Scientist: The target is a Zn-ribbon domain-containing OB-fold protein from Actinomycetes: MTYAPTSNATPQNLPDVTDPATAAFWEAAREHRLLAQKCDACGDLRYPATEICPRCWSDSQSWVPIAPTGELYSYVVYHRALDPSMKDEIPYVVGRVLTDDGVVFTVRLDVEPDEARVGMRLVASWNDVTDAVTLLRFAAP

The starting minibinder has 64 residues: GVERFRKEEYVVDGFVGVKIKDFTMEMLNWILDEAENYEYASIDFDDDGNLVVLFKLKEKDINQ

This is the structural model for those sequences.
Amino acid sequence: MTYAPTSNATPQNLPDVTDPATAAFWEAAREHRLLAQKCDACGDLRYPATEICPRCWSDSQSWVPIAPTGELYSYVVYHRALDPSMKDEIPYVVGRVLTDDGVVFTVRLDVEPDEARVGMRLVASWNDVTDAVTLLRFAAP
Amino acid sequence: GVERFRKEEYVVDGFVGVKIKDFTMEMLNWILDEAENYEYASIDFDDDGNLVVLFKLKEKDINQ
């Protein structure tokens, strides 16, 4: 399964940035640019990548830039580290972010638990974990 | 899938608690969907060491 950008990176949990299905997303992430997959037939914007458009069943798609801004739609606060590598990071927030282009990302937020609220404005922030891997997060503007 | 994590549900101090057995991407998505009915969700352990999700009630649902 393609790794979704909803967890904090560890050596064991980094995405495979060379997977042809998602390489473009990760290349753009290294340049701090946010992409989504676009169906070439119906224009639907989506993430994560799929081979077949879930709306119209087209197998033709491209990666396009989208606005790196949005709002917090729902969130969860981790008071316990379910991944042991996160024990020094608790409490941390994972949120469902609805971008202004209508694409939903589930990612860690650079937002304190007591700062988080549904509807708050967010902007893409980037975690440059290694020279090859940059992870998507969102933070307050 | 949703019903299989809702063995016990209770209200304590403005939260609704739900015990969970497995933490997976499917479970995270369920938590985030369910949290739309609440202020937010949090993940913690209960006094017995069980993994739980606590949903914070909206103010209107606490006050009568």

Where do they meet?

Colleague: The binder's third strand pairs with the target's backbone from Tyr75 to His79, near target loop residues Arg80 and Leu82. Its first helix lies across target Tyr73, Val76 and Arg96. All structures and outcomes here are predicted, not measured.

Scientist: Call the best design so far the template. What does K60E, in a binder loop, do to it?

Colleague: The design ties in silico. Neither lysine nor glutamate keeps contact with the target.

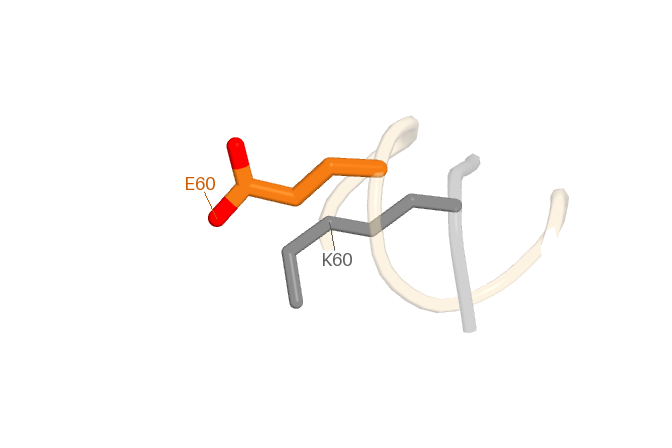
K60E, with the old side chain gray and the new orange; target residues, blue elsewhere, are too distant to draw. In every panel, a dashed line is a polar contact in that particular model; the text follows the consensus of the predictions, so the two can differ.

Scientist: And E36Y in the helix, with Y40V in the third strand?

Colleague: The pair underperforms badly in silico. Binder Glu36 hydrogen-bonds to target Tyr73, and binder Tyr40 rests against target Tyr75. The new design has no reliable placement, and neither change can be singled out.

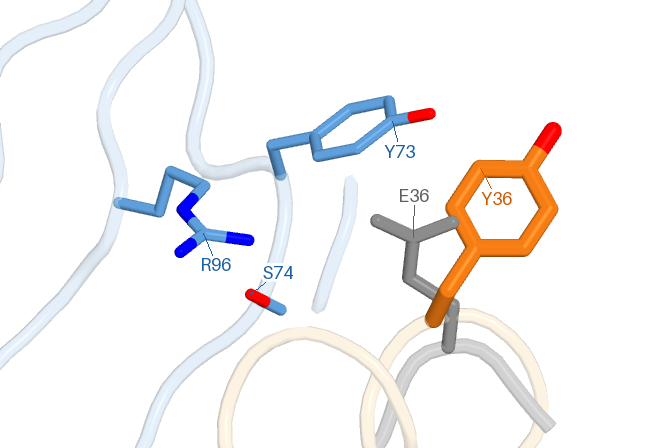
E36Y laid onto the template's pose, beside target Tyr73, Ser74 and Arg96.

Scientist: What about L32R, in the helix?

Colleague: It heavily underperforms in silico. The leucine nestles among target Ser74, Tyr75, Val76 and Arg96, while arginine yields no convincing complex. Burying a positive charge beside Arg96 is probably costly.

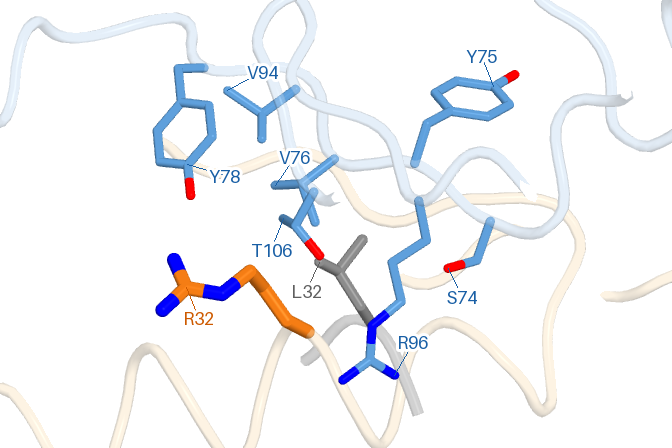
L32R among target Ser74, Tyr75, Val76 and Arg96.

Scientist: M25L, earlier in that helix?

Colleague: It comes out level in silico. Methionine grazes target Ala4, and leucine leans on target Pro5 without apparent benefit.

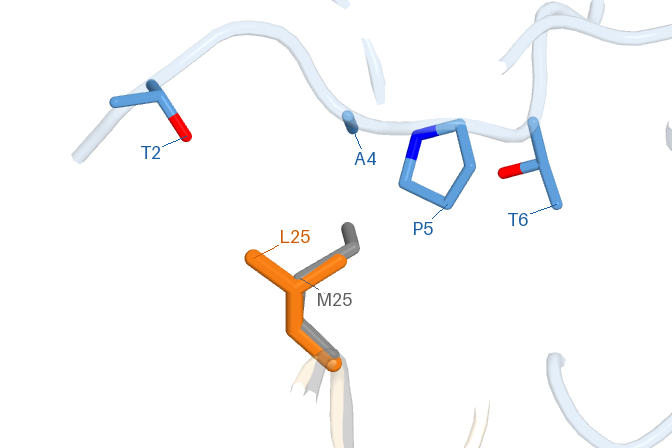
M25L near target Ala4 and Pro5.

Scientist: How does the loop change F23R fare?

Colleague: It underperforms in silico. Phenylalanine touches target Tyr78 and Leu82, whereas arginine keeps only Leu82. Binder Ile43 also reaches Leu82 now, but that seemingly cannot replace the aromatic packing.

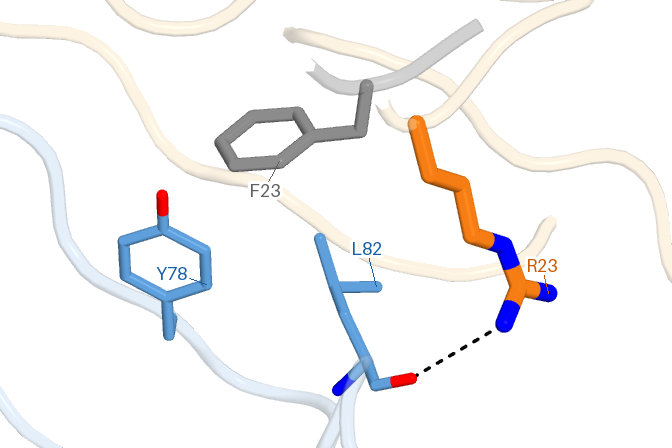
F23R beside target Tyr78 and Leu82.

Scientist: And F23Y together with M25T?

Colleague: In silico, this matches the template. Tyrosine preserves both ring contacts and adds a hydrogen bond to target Tyr78, while threonine makes no lasting contact. That fits a preference for a ring at binder position 23.

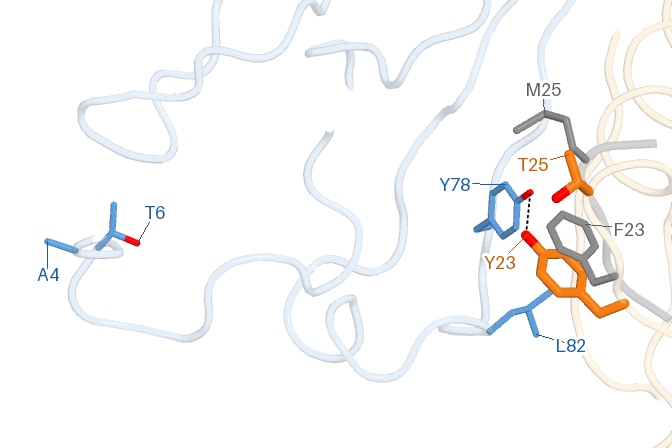
F23Y and M25T with target Ala4, Thr6, Tyr78 and Leu82.

Scientist: D44N, in the third strand?

Colleague: That design underperforms in silico. Asparagine still touches target His79 but loses aspartate's salt bridge to target Arg80. Their shapes are similar, so charge is the likely difference.

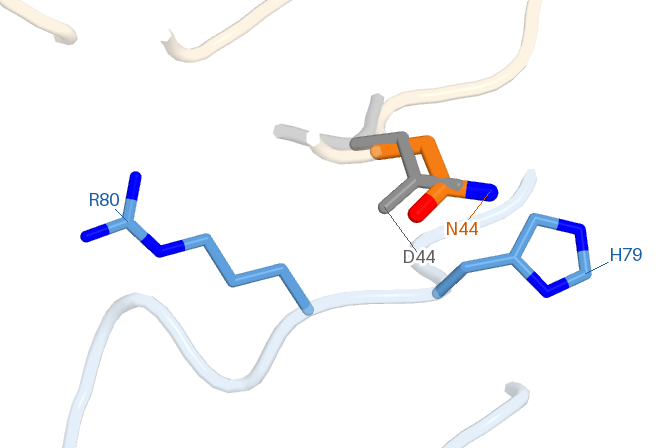
D44N beside target His79 and Arg80.

Scientist: What about A41Y, on the same strand?

Colleague: It underperforms by a wide margin in silico. Alanine sits against target Val76 while its backbone hydrogen-bonds to target Tyr75 and Val77. With tyrosine, the docking becomes uncertain, perhaps because the ring holds the strands apart.

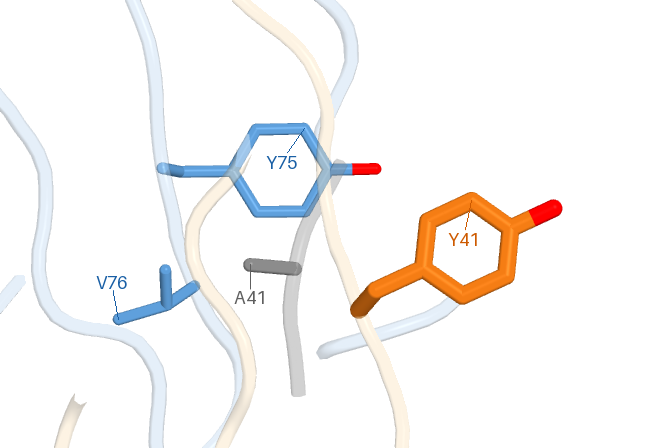
A41Y next to target Tyr75 and Val76.

Scientist: And I43W, two residues along?

Colleague: In silico, it underperforms. Isoleucine contacts target Val76 and Tyr78, with backbone bonds to Val77 and His79. Tryptophan reaches target Arg80 and Leu82 but gives up Val76 and the His79 bond, suggesting that its bulk disturbs the pairing.

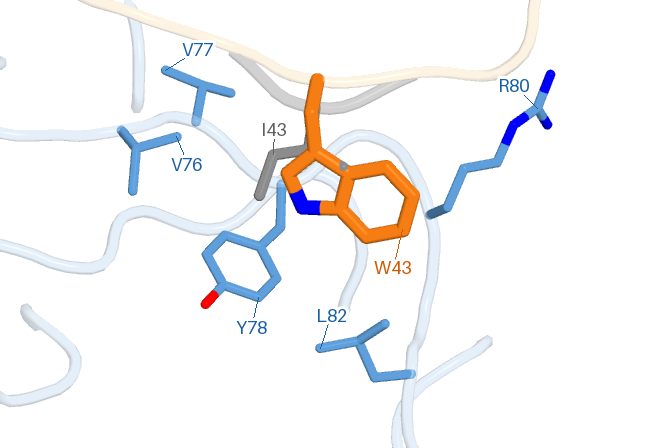
I43W with target Val76, Val77, Tyr78, Arg80 and Leu82.

Scientist: Suppose that strand takes Y40H and S42D.

Colleague: The result is a draw in silico. Histidine keeps the contact with target Tyr75 and adds a hydrogen bond. Aspartate trades serine's contact with target Val77 for a hydrogen bond to target His79. Their separate effects are unresolved.

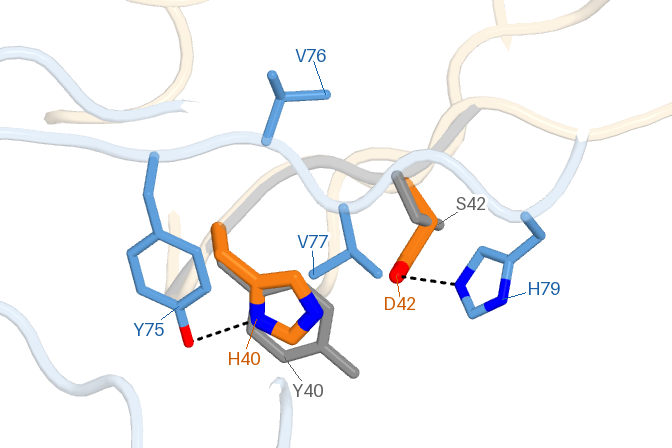
Y40H and S42D along target Tyr75, Val77 and His79.

Scientist: What does E36Y do alone?

Colleague: It holds even in silico. Tyrosine still lies against target Tyr73, so glutamate's hydrogen bond looks dispensable. The earlier pair's drop therefore probably comes from Y40V, alone or in combination.

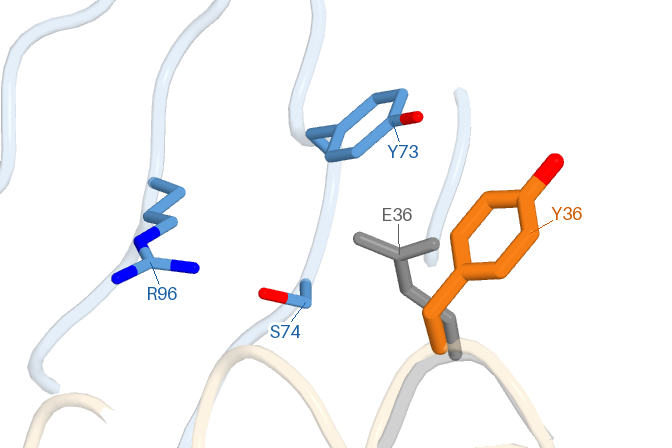
E36Y near target Tyr73, Ser74 and Arg96.

Scientist: How about L28F in the helix, with S42Y?

Colleague: Together they underperform sharply in silico. Phenylalanine presses on target Tyr78, Val94 and Thr106, which leucine only brushes, and tyrosine touches target His79 as well as Val77. These added contacts don't explain the loss, though crowding is possible.

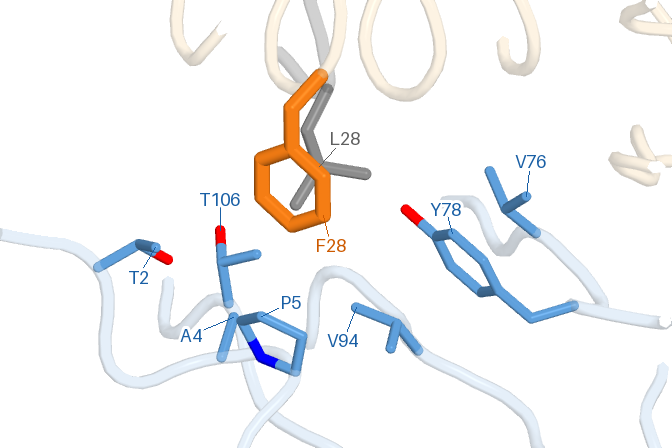
L28F among target Val76, Tyr78, Val94 and Thr106.

Scientist: And I43F, in the third strand?

Colleague: It underperforms the template in silico. Phenylalanine keeps isoleucine's contacts and adds target Leu82. However, binder Phe23 loses target Tyr78, and binder Leu32 loses target Tyr75 and its backbone bond to Ser74. The larger ring may displace its neighbours.

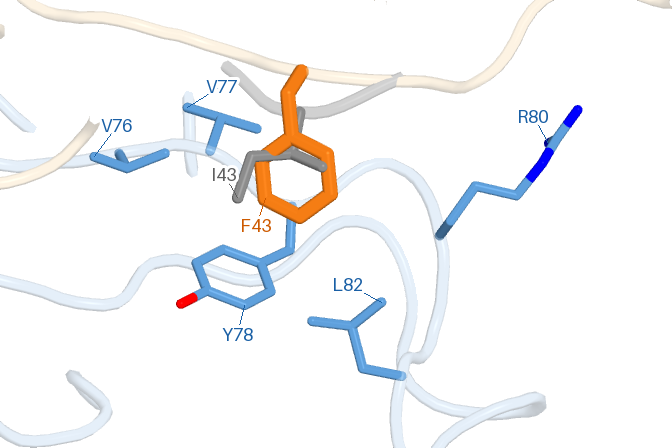
I43F with target Val76, Tyr78 and Leu82.

Scientist: D44Q, next door?

Colleague: Glutamine underperforms in silico. Like asparagine, it retains target His79 without the salt bridge to target Arg80, again pointing to charge.

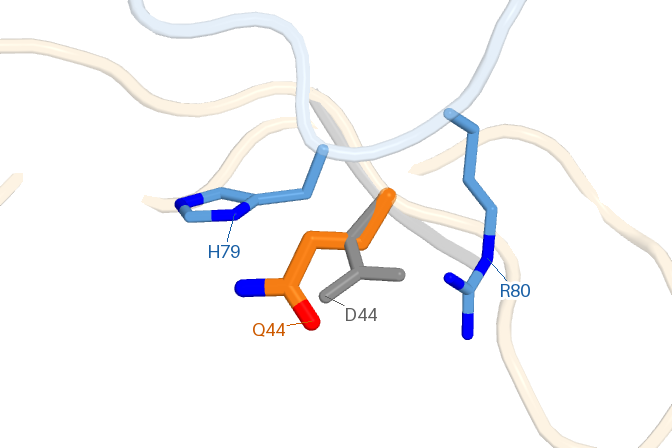
D44Q beside target His79 and Arg80.

Scientist: What of M25D and N29D, both in the helix?

Colleague: This design outperforms the start in silico and becomes the template. At binder position 29, a hydrogen bond to target Arg96 becomes a salt bridge, while binder Asp25 has no stable partner. Charge pairing is a plausible reason, but neither change is isolated.

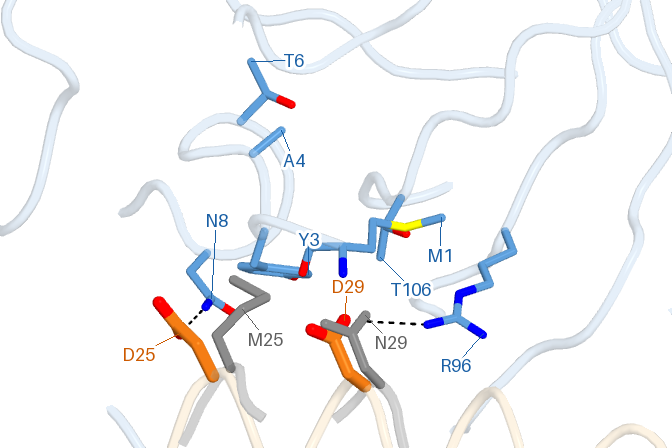
M25D and N29D with target Ala4, Asn8 and Arg96.

Scientist: D13L, in the second strand?

Colleague: It outperforms in silico and is carried forward. Neither residue holds a target contact, so the effect may be indirect. Binder Ile20, Leu28 and Leu32 gain packing against target Leu82, Val76 and Ser74 respectively, while binder Ile31 and Ala41 lose it against Val76, and binder Ser42 against Val77. These shifts give no clear explanation.

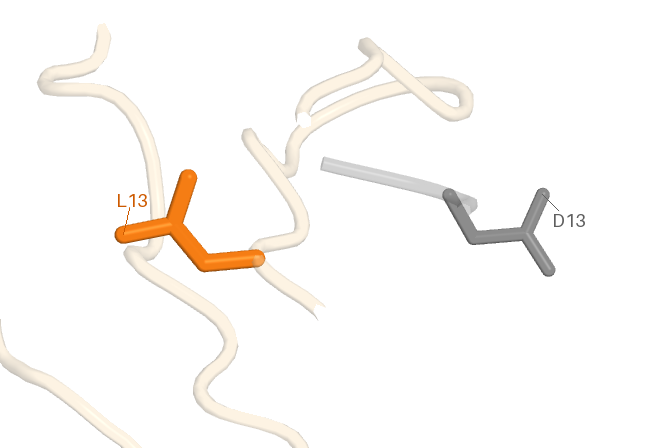
D13L, with the old binder laid onto the new pose and no target residue near enough to draw.

Scientist: And S42D by itself, in the third strand?

Colleague: In silico it outperforms, so it joins the template. Serine now only skims target Val77 and His79, whereas aspartate settles against His79 and hydrogen-bonds to it. The earlier tie may reflect the accompanying Y40H or the different template.

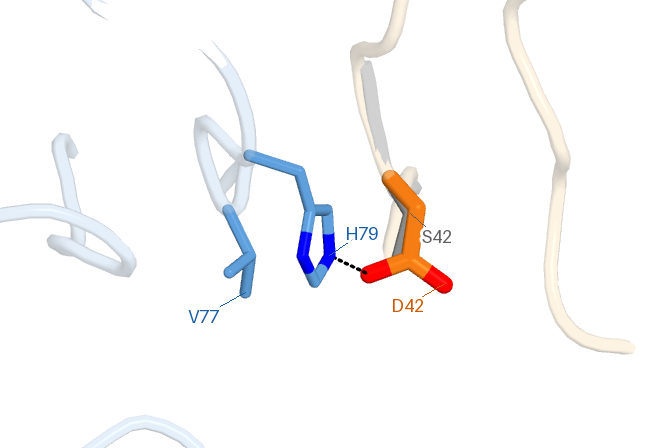
S42D beside target Val77 and His79.

Scientist: What about D29W, in the helix?

Colleague: That one underperforms in silico. Tryptophan touches target Thr2 but forfeits aspartate's salt bridge and backbone bond to target Arg96. A hydrogen bond that binder Asp25 makes to target Asn8 in this template also disappears. Bulk seems a poor substitute for these polar contacts.

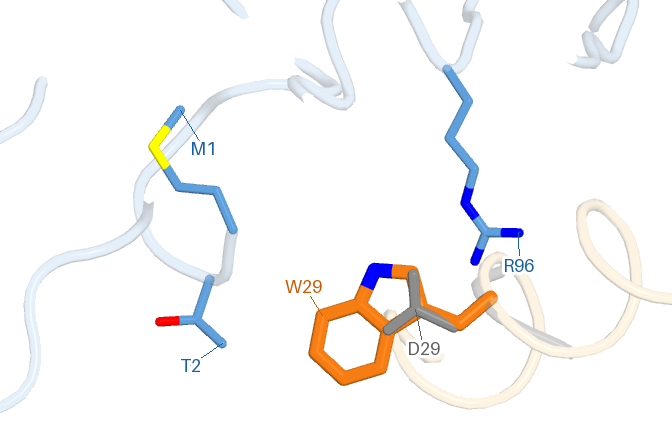
D29W with target Met1, Thr2 and Arg96.

Scientist: Which design is best overall?

Colleague: The one carrying D13L, M25D, N29D and S42D. It far outperforms the start in silico, with a confidently predicted interface. Its sequence is: GVERFRKEEYVVLGFVGVKIKDFTDEMLDWILDEAENYEYADIDFDDDGNLVVLFKLKEKDINQ

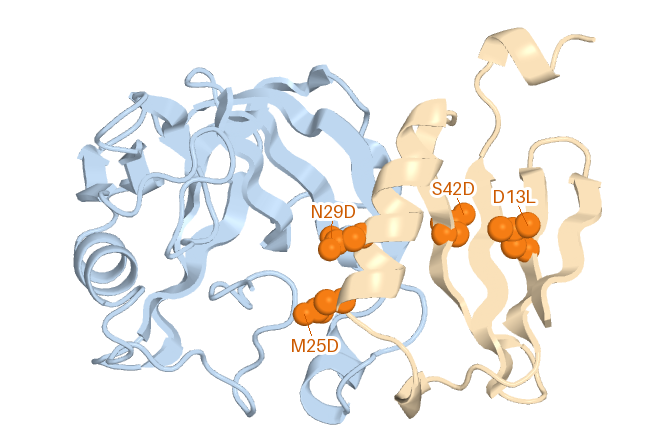
The final complex, with the target pale blue, the binder pale orange and the changed side chains as orange spheres.

Scientist: So what does this target want from a binder?

Colleague: The predictions favor a strand paired with target Tyr75 to His79, with small Ala41 and moderately sized Ile43 on the binder. Around it, they favor hydrophobic Leu32 against target Val76, a ring at binder position 23 against target Tyr78 and Leu82, and probably another at 40 against target Tyr75.

They also favor acidic binder residues: Asp29 and Asp33 facing target Arg96, Asp42 facing target His79, and Asp44 near His79 and Arg80, although its salt bridge is absent from the final model. Binder Leu13 appears to help from outside the interface, and positions 36 and 60 tolerate the replacements tried.

The things to avoid in the binder are large aromatics at 29, 41 or 43, arginine at 23 or 32, neutral amides at 44, and the combinations L28F with S42Y and E36Y with Y40V.